# Shaping a nanobody against flagellar protein FliT

Our target is the flagellar protein FliT from an unclassified Mariprofundus. The site is a largely helical surface with an intervening loop, mixing hydrophobic, polar and acidic side chains.

Here is the target sequence: MKTSPDAVQDQISGCLKALDGLNRCIRGRNWAKLGERDRALNSAMNQLQISVEKLPNLDDNLISQLQSLNLQFRRTQRKLSSLIRAAESDIASLEKGMRKVAMIREALDG

And here is our starting nanobody: DVQLQASGGGSVQAGGSLRLSCVASQNISSFVFIGWYRQVPGSQRERVALISFFKISYAGSVEGRFTISRDNAKNSIYLQMNNLKPEDSAVYYCRAMLRRDYWGQGTQVTVSS

The two are predicted to dock like this:
Amino acid sequence: MKTSPDAVQDQISGCLKALDGLNRCIRGRNWAKLGERDRALNSAMNQLQISVEKLPNLDDNLISQLQSLNLQFRRTQRKLSSLIRAAESDIASLEKGMRKVAMIREALDG
Amino acid sequence: DVQLQASGGGSVQAGGSLRLSCVASQNISSFVFIGWYRQVPGSQRERVALISFFKISYAGSVEGRFTISRDNAKNSIYLQMNNLKPEDSAVYYCRAMLRRDYWGQGTQVTVSS
């Protein structure tokens, strides 16, 4: 299939939709869908890059849209990283508390 | 207009290492993508390593052995090629895309067994 600026434009729109889907999962803390949405976003971004490599040139409008998309992608990846780090901290605290409870139960039972 | 000058090619024994350099005449942080391609006679150029607008990627045949990097202060990108194999022998080209597609002149890498 031949690559065109219109096809790349459609792919940018698809990446923006994937970003929106992932951002909604982050806001709603939808752990069950986070992986699926992240994979969908990365797949869409990869296909966009392949198509951009085949274009003979890029006009200023398309360059601007790619730059904007990258900024949004970076913001979303930072939000996701922050969410994951916060969850890891919470899990570590819970595991520590569970060990303390287990020690107390051991002492009481024994 | 952007000029790309590739260097660092040469002859090396299998298992050896080479470091390719590409110097751009403009700030390299403004490109949509920049990277390295290679070509053997009778074949099309293939992507080796790319710094795209969102990630770094490698051809499967070189992953783990080659590393692309850049130095914005020197307007340069590099390809560190370790554990070279005879099938890595090719002319290596740096490429950059902004409004137009720019290619360096190429640098020959020859790996002998």
């Amino acid at each position: 299939m031949k690559t065109s600026p219109d096809a790349v434009q459609d792919q940018i729109s698809g990446c923006l939709k994937a970003l929106d889907g992932l951002n909604r999962c982050i806001r709603g803390r939808n752990w069950a869908k986070l992986g699926e949405r992240d994979r969908a976003l990365n797949s869409a971004m990869n296909q966009l890059q392949i198509s951009v490599e085949k274009l003979p040139n890029l006009d200023d409008n398309l360059i601007s849209q790619l730059q904007s998309l990258n900024l949004q992608f970076r913001r979303t990846q930072r939000k996701l990283s922050s969410l994951i780090r916060a969850a890891e901290s919470d899990i570590a605290s819970l595991e520590k508390g569970m060990r303390k409870v287990a020690m107390i139960r051991e002492a009481l039972d024994g | 207009d952007v000029q790309l000058q590739a260097s660092g090619g040469g002859s090396v024994q299998a298992g050896g290492s080479l470091r390719l350099s590409c110097v751009a005449s403009q700030n390299i942080s403004s490109f949509v993508f920049i990277g390295w391609y290679r070509q053997v006679p009778g074949s099309q150029r293939e992507r080796v390593a790319l710094i795209s607008f969102f990630k770094i990627s490698y051809a499967g045949s070189v992953e783990g052995r080659f590393t692309i990097s850049r130095d914005n202060a020197k307007n340069s990108i590099y390809l560190q090629m370790n554990n070279l194999k005879p099938e890595d022998s090719a002319v290596y080209y740096c490429r950059a895309m902004l409004r137009r597609d720019y290619w360096g002149q190429g640098t020959q890498v020859t790996v002998s067994s």

Every structure and binding effect we discuss is computed, not measured. Numbering runs sequentially along each chain, without an antibody scheme. Substitutions are always in the binder, and the residues they contact are the target's. Each variant builds on the best so far, the working design, which changes only when a variant beats it.

## 1. p.Phe54Tyr

We begin with p.Phe54Tyr in CDR2, where phenylalanine lies against target Met45, Asn46, Gln49 and Phe73. Predicted binding improves relative to the start, so we keep it. Tyrosine still meets Met45 and Phe73 and adds a hydrogen bond to the Asn46 backbone, which may outweigh binder Lys55 losing its bond to that residue.

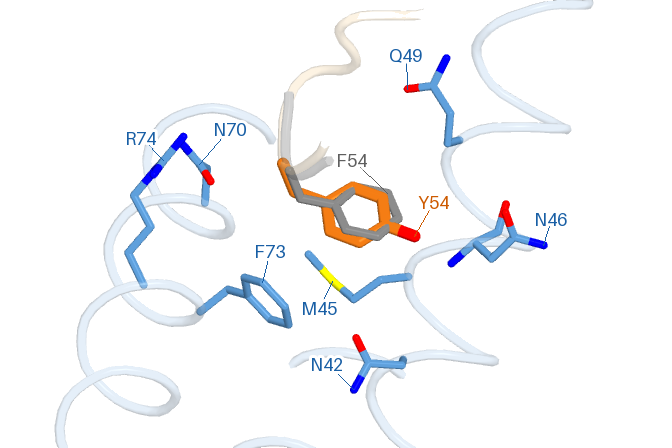
Here is p.Phe54Tyr, old side chain gray and new orange, with target residues including Met45, Asn46 and Phe73 in blue. Each close-up shows one of several predicted models, with close polar atoms joined by dashes; only those that persist from model to model count as bonds in the text.

## 2. p.Ser52Asn

Nearby, binder Ser52 rests on target Gln49. With p.Ser52Asn, the modelled hold on the target loosens sharply. Asparagine hydrogen-bonds to Gln49, but binder Phe53 leaves Leu48 and Gln49. The added bond seems a poor trade for that packing.

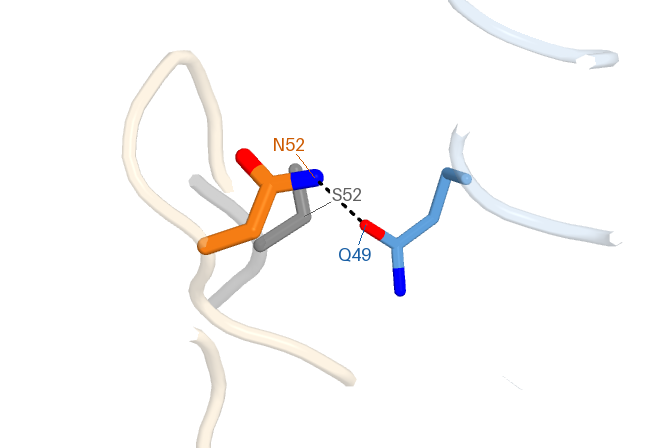
We see p.Ser52Asn beside target Gln49.

## 3. p.Phe33Val, p.Tyr54Met, p.Arg99Lys

Besides Tyr54, this variant changes Phe33 in CDR1, which covers target Val52 and Glu53, and Arg99 in CDR3, which bonds with the Leu58 backbone and Asp60. Incorporating all three substitutions is predicted to reduce affinity. Val33 loses Val52, Met54 loses Phe73, and Lys99 keeps the Asp60 salt bridge without the backbone bond. Binder Tyr37 and Arg47 also release Glu53. Any of these losses could contribute.

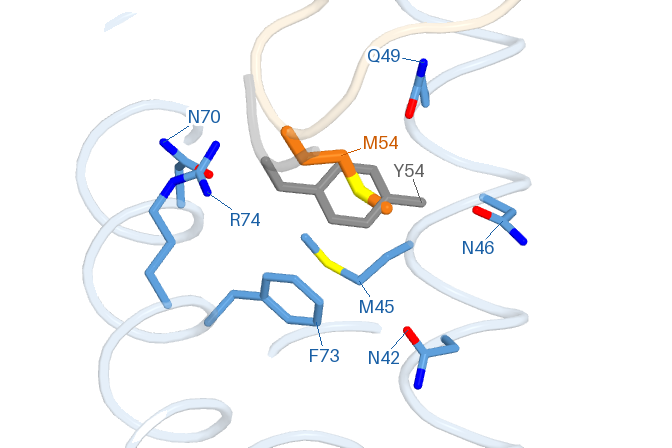
This view shows p.Tyr54Met near target Met45, Phe73 and Arg74.

## 4. p.Arg95Glu, p.Leu98Ile, p.Arg100Met

In CDR3, Arg95 hydrogen-bonds to the backbone of target Glu53, while Leu98 and Arg100 only graze the loop region. Introduced together, these substitutions severely impair computed binding. Glu95 finds no stable partner, the other two remain peripheral, and binder Phe33, Tyr37 and Leu50 lose contacts. Making CDR3 more negative plausibly suits this acidic site poorly.

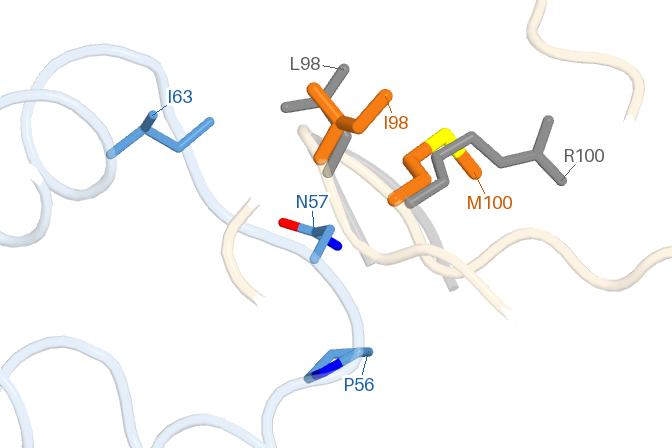
Here p.Leu98Ile and p.Arg100Met appear with target Pro56, Asn57 and Ile63.

## 5. p.Phe33Ile

Now p.Phe33Ile alone replaces the ring over target Val52 and Glu53. According to the structural model, it decreases binding. Isoleucine keeps only Val52, and binder Tyr37 loses its bond to Glu53, suggesting that a broad ring covers the glutamate better.

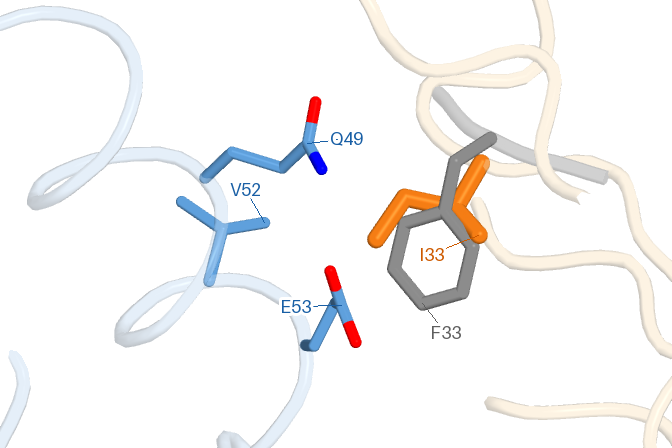
We see p.Phe33Ile with target Gln49, Val52 and Glu53.

## 6. p.Phe53Ile, p.Leu98Gly

Binder Phe53 touches target Met45, Leu48, Gln49, Leu66 and Leu69, and its backbone bonds to Asn70. Binder Leu98 merely brushes Leu58 and Ile63. If we apply both substitutions, predicted binding goes up, and they join the working design.

Ile53 retains Leu48, Gln49 and Asn70 and adds a bond from its backbone to Gln49, while Gly98 stays marginal. Binder Val32 and Phe33 gain packing, though Tyr37 and Tyr54 lose hydrogen bonds. Smaller side chains may seat the loops better, but we cannot divide the credit.

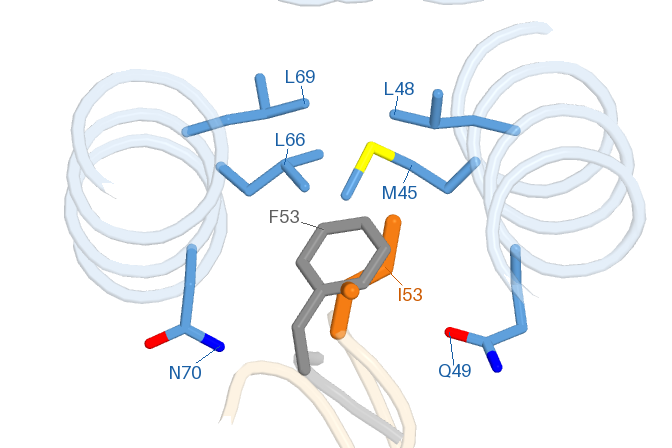
Here p.Phe53Ile sits among target Leu48, Gln49, Leu66 and Asn70.

## 7. p.Phe33Tyr, p.Ser57Thr, p.Met97Arg

Binder Phe33 now spans target Gln49, Val52 and Glu53; Ser57 has no lasting partner; and Met97 lies along Leu55, Asn57 and Leu58. Predicted binding for this trio is essentially unchanged, so the working design stands. Arg97 bonds to the Val52 and Leu55 backbones, Tyr33 keeps only Glu53, and Thr57 stays free. Contacts lost by binder Val32, Leu50 and Arg95 may offset the gains.

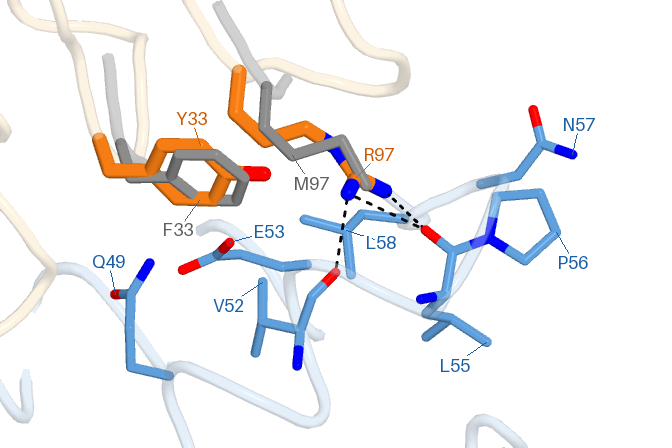
This view shows p.Met97Arg and p.Phe33Tyr with target Val52, Glu53, Leu55 and Leu58.

## 8. p.Val32Phe, p.Arg99Phe

Binder Val32 nestles against target Leu58, Ile63 and Leu66, while Arg99 holds Leu58 and Asp60. With phenylalanine at both positions, the predicted grip loosens greatly. No reliable bound arrangement emerges, so crowding at position 32 and a forfeited salt bridge are only possibilities.

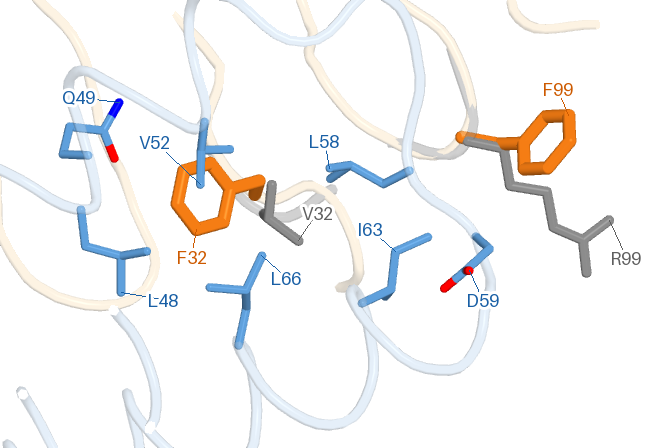
Laid onto the earlier design's pose, p.Val32Phe and p.Arg99Phe appear near target Leu58, Ile63 and Leu66.

## 9. p.Ile53Met

Binder Ile53 sits against target Leu48 and Gln49. Incorporating p.Ile53Met is expected to reduce affinity. Methionine contacts Leu66 and Asn70 instead, and the backbone bonds disappear. Its flexible chain may position CDR2 less well than branched isoleucine does.

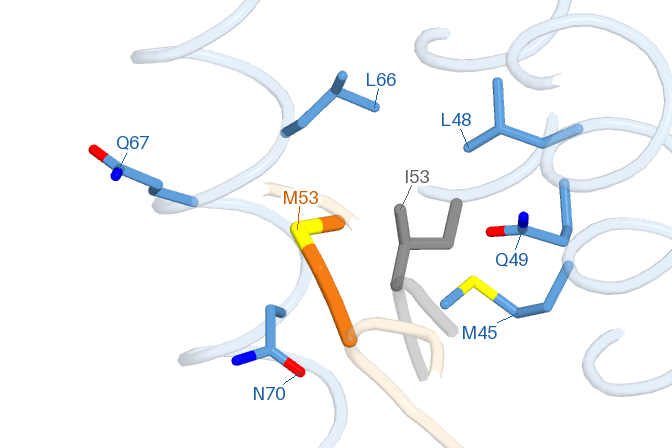
We see p.Ile53Met among target Leu48, Gln49, Leu66 and Asn70.

## 10. p.Ser30Arg, p.Ile53Leu, p.Tyr54Phe

Binder Ser30 skims target Ile63 and Gln67, Ile53 meets Leu48 and Gln49, and Tyr54 covers Met45, Asn46 and Phe73. Introduced together, these substitutions greatly impair predicted binding. Arg30 hardly engages, Leu53 shifts to Leu66, Gln67 and Asn70, and Phe54 leaves Asn46 and Phe73. CDR2 appears displaced, although its own changes look conservative.

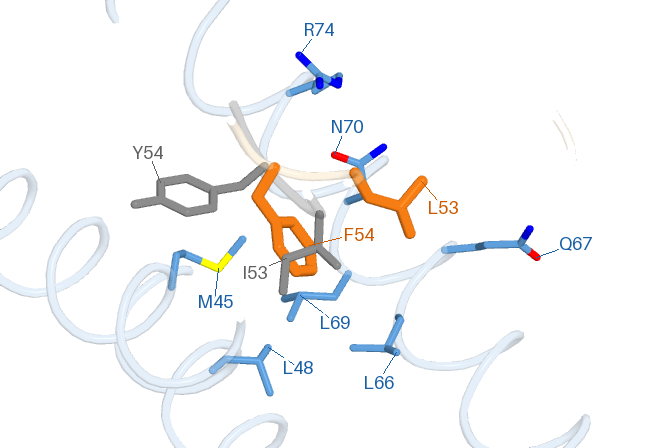
Here are p.Tyr54Phe and p.Ile53Leu with target Met45, Leu48, Leu66 and Asn70.

## 11. p.Ile53Ser, p.Arg100Lys, p.Asp101Gly

We again change Ile53, over target Leu48 and Gln49, along with Arg100 and Asp101, which lightly touch Pro56. In the model, this combination decreases binding. Ser53 bonds to Asn70 and Arg74, and Gly101 to the Pro56 backbone. These bonds probably cannot replace isoleucine's hydrophobic packing, though no substitution is isolated.

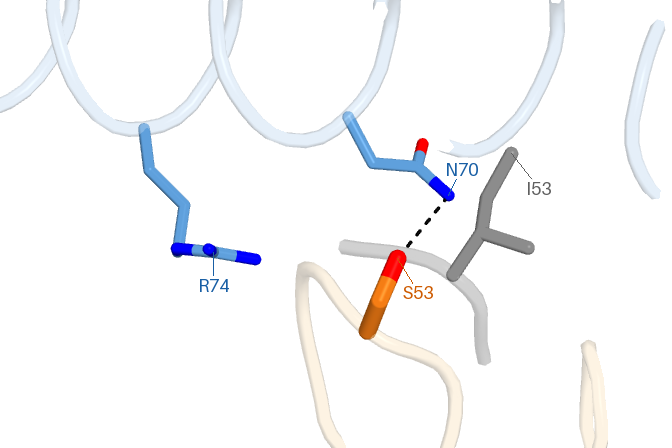
With the old binder laid onto the new pose, p.Ile53Ser appears beside target Asn70 and Arg74.

## 12. p.Phe33Tyr, p.Met97Arg

We return to Phe33, on the target helix around Val52, and Met97, on the adjoining loop. If just these two substitutions are applied, computed binding stays about flat, and neither is adopted here. Tyr33 covers Val52 and Glu53, and Arg97 again bonds to the Val52 and Leu55 backbones. Binder Val32, Leu50 and Arg95 again lose contacts, apparently an even exchange.

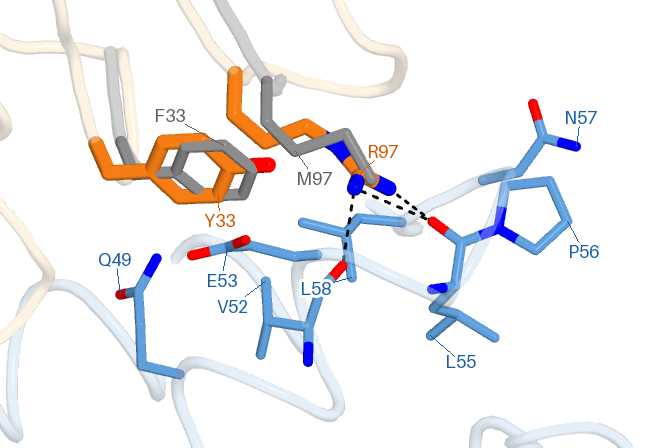
We see p.Met97Arg and p.Phe33Tyr beside target Val52, Glu53 and Leu55.

## 13. p.Tyr54Val, p.Arg95Lys, p.Met97Tyr

Binder Tyr54 covers target Met45, Asn46 and Phe73, Arg95 bonds to Glu53, and Met97 lines the loop. With all three replaced, predicted binding is much weaker than the working design's. The model settles on no trustworthy placement, so contacts cannot tell us why.

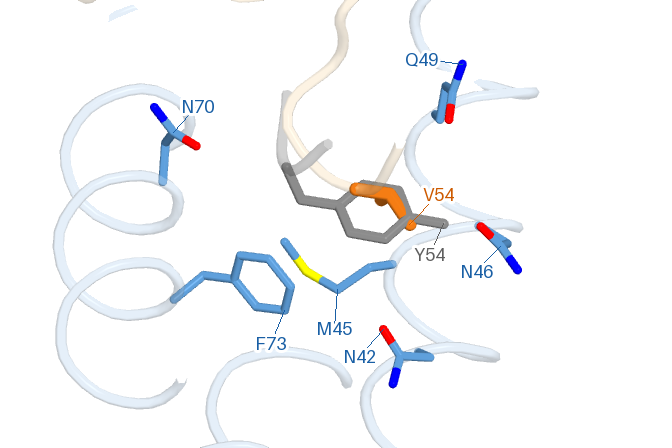
This view shows p.Tyr54Val with target Met45, Asn46 and Phe73.

## 14. p.Phe33Tyr, p.Arg95Lys, p.Met97Arg

Binder Phe33 and Arg95 both meet target Glu53, and Met97 rests on Leu55, Asn57 and Leu58. With these substitutions, the modelled hold tightens, and we carry all three forward.

Tyr33 lies against Glu53, Arg97 bonds to the Val52 and Leu55 backbones while touching Leu58, and Lys95 has no persistent partner. Only p.Arg95Lys separates this from variant 12, so it helps in this background. The contacts don't explain why; perhaps lysine accommodates nearby Arg97 better.

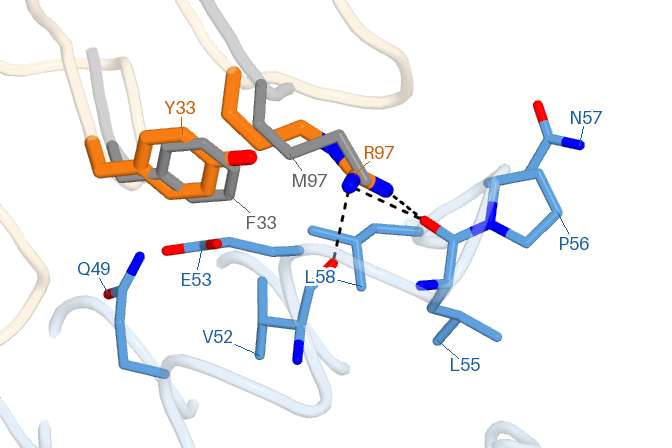
Here p.Met97Arg and p.Phe33Tyr appear with target Val52, Glu53, Leu55 and Leu58.

## 15. p.Leu50Met, p.Arg99Ile

Binder Leu50 only grazes target Gln49 and Glu53, while Arg99 bonds with Leu58 and Asp60. Incorporating this pair is predicted to reduce affinity. Met50 remains marginal, and Ile99 preserves the Leu58 backbone bond, leaving the lost Asp60 salt bridge as the likelier cause.

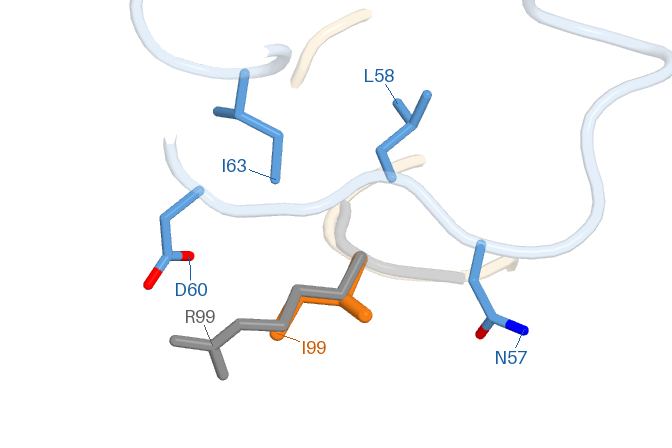
We see p.Arg99Ile near target Leu58, Asp60 and Ile63.

## 16. p.Arg97Thr

Binder Arg97 reaches the backbone of target Val52 and Leu55 and leans on Leu58. Introduced alone, p.Arg97Thr severely impairs predicted binding. There is no dependable pose to inspect, but threonine is probably too short to make those bonds.

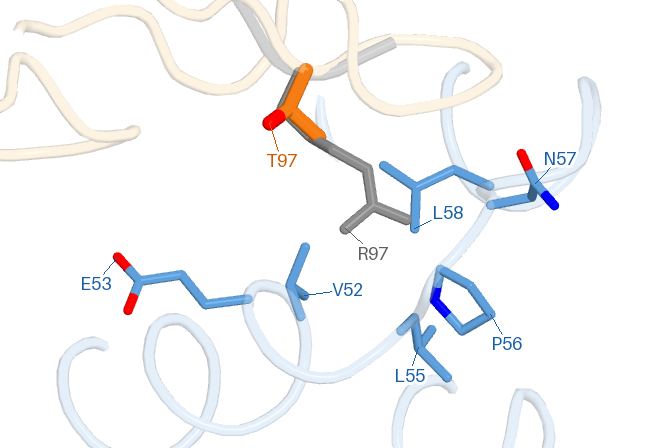
This view shows p.Arg97Thr with target Val52, Leu55 and Leu58.

## What FliT wants from a binder

Our best design is variant 14, with a confidently modelled interface and far better predicted binding than the start. It carries p.Phe33Tyr, p.Phe53Ile, p.Phe54Tyr, p.Arg95Lys, p.Met97Arg and p.Leu98Gly.

Here is its sequence: DVQLQASGGGSVQAGGSLRLSCVASQNISSFVYIGWYRQVPGSQRERVALISIYKISYAGSVEGRFTISRDNAKNSIYLQMNNLKPEDSAVYYCKARGRRDYWGQGTQVTVSS

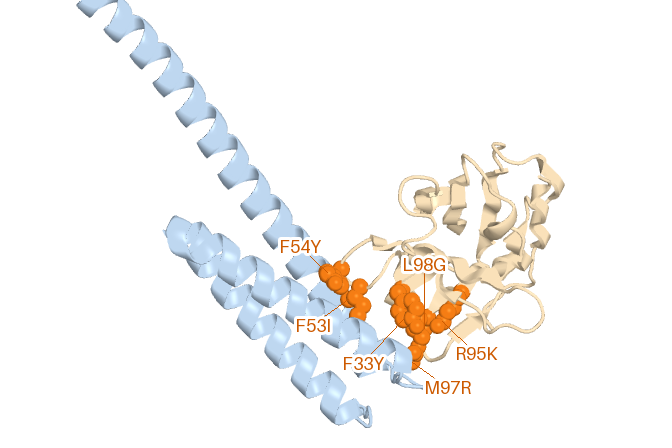
The whole final complex shows the target in pale blue and the binder in pale orange, with side chains that differ from the start as orange spheres.

Along the helices, the predictions favor a closely fitted CDR2: small Ser52 against target Gln49, branched Ile53 against Leu48 and Gln49, and aromatic Tyr54 across Met45, Asn46 and Phe73. In CDR1, they favor compact Val32 against target Ile63 and Leu66, and a ring at position 33 over Glu53, which also pairs with binder Arg47.

In CDR3, they favor long, positive side chains: Arg97 for the target backbone, accompanied by Lys95, and Arg99 for target Asp60. They argue against enlarging binder Ser52, replacing Ile53, removing either ring or cutting Arg97 down to threonine, and, on evidence from combined substitutions, against stripping positive charge from positions 95 and 99. An extra hydrogen bond is no assurance of a predicted gain when it costs packing nearby.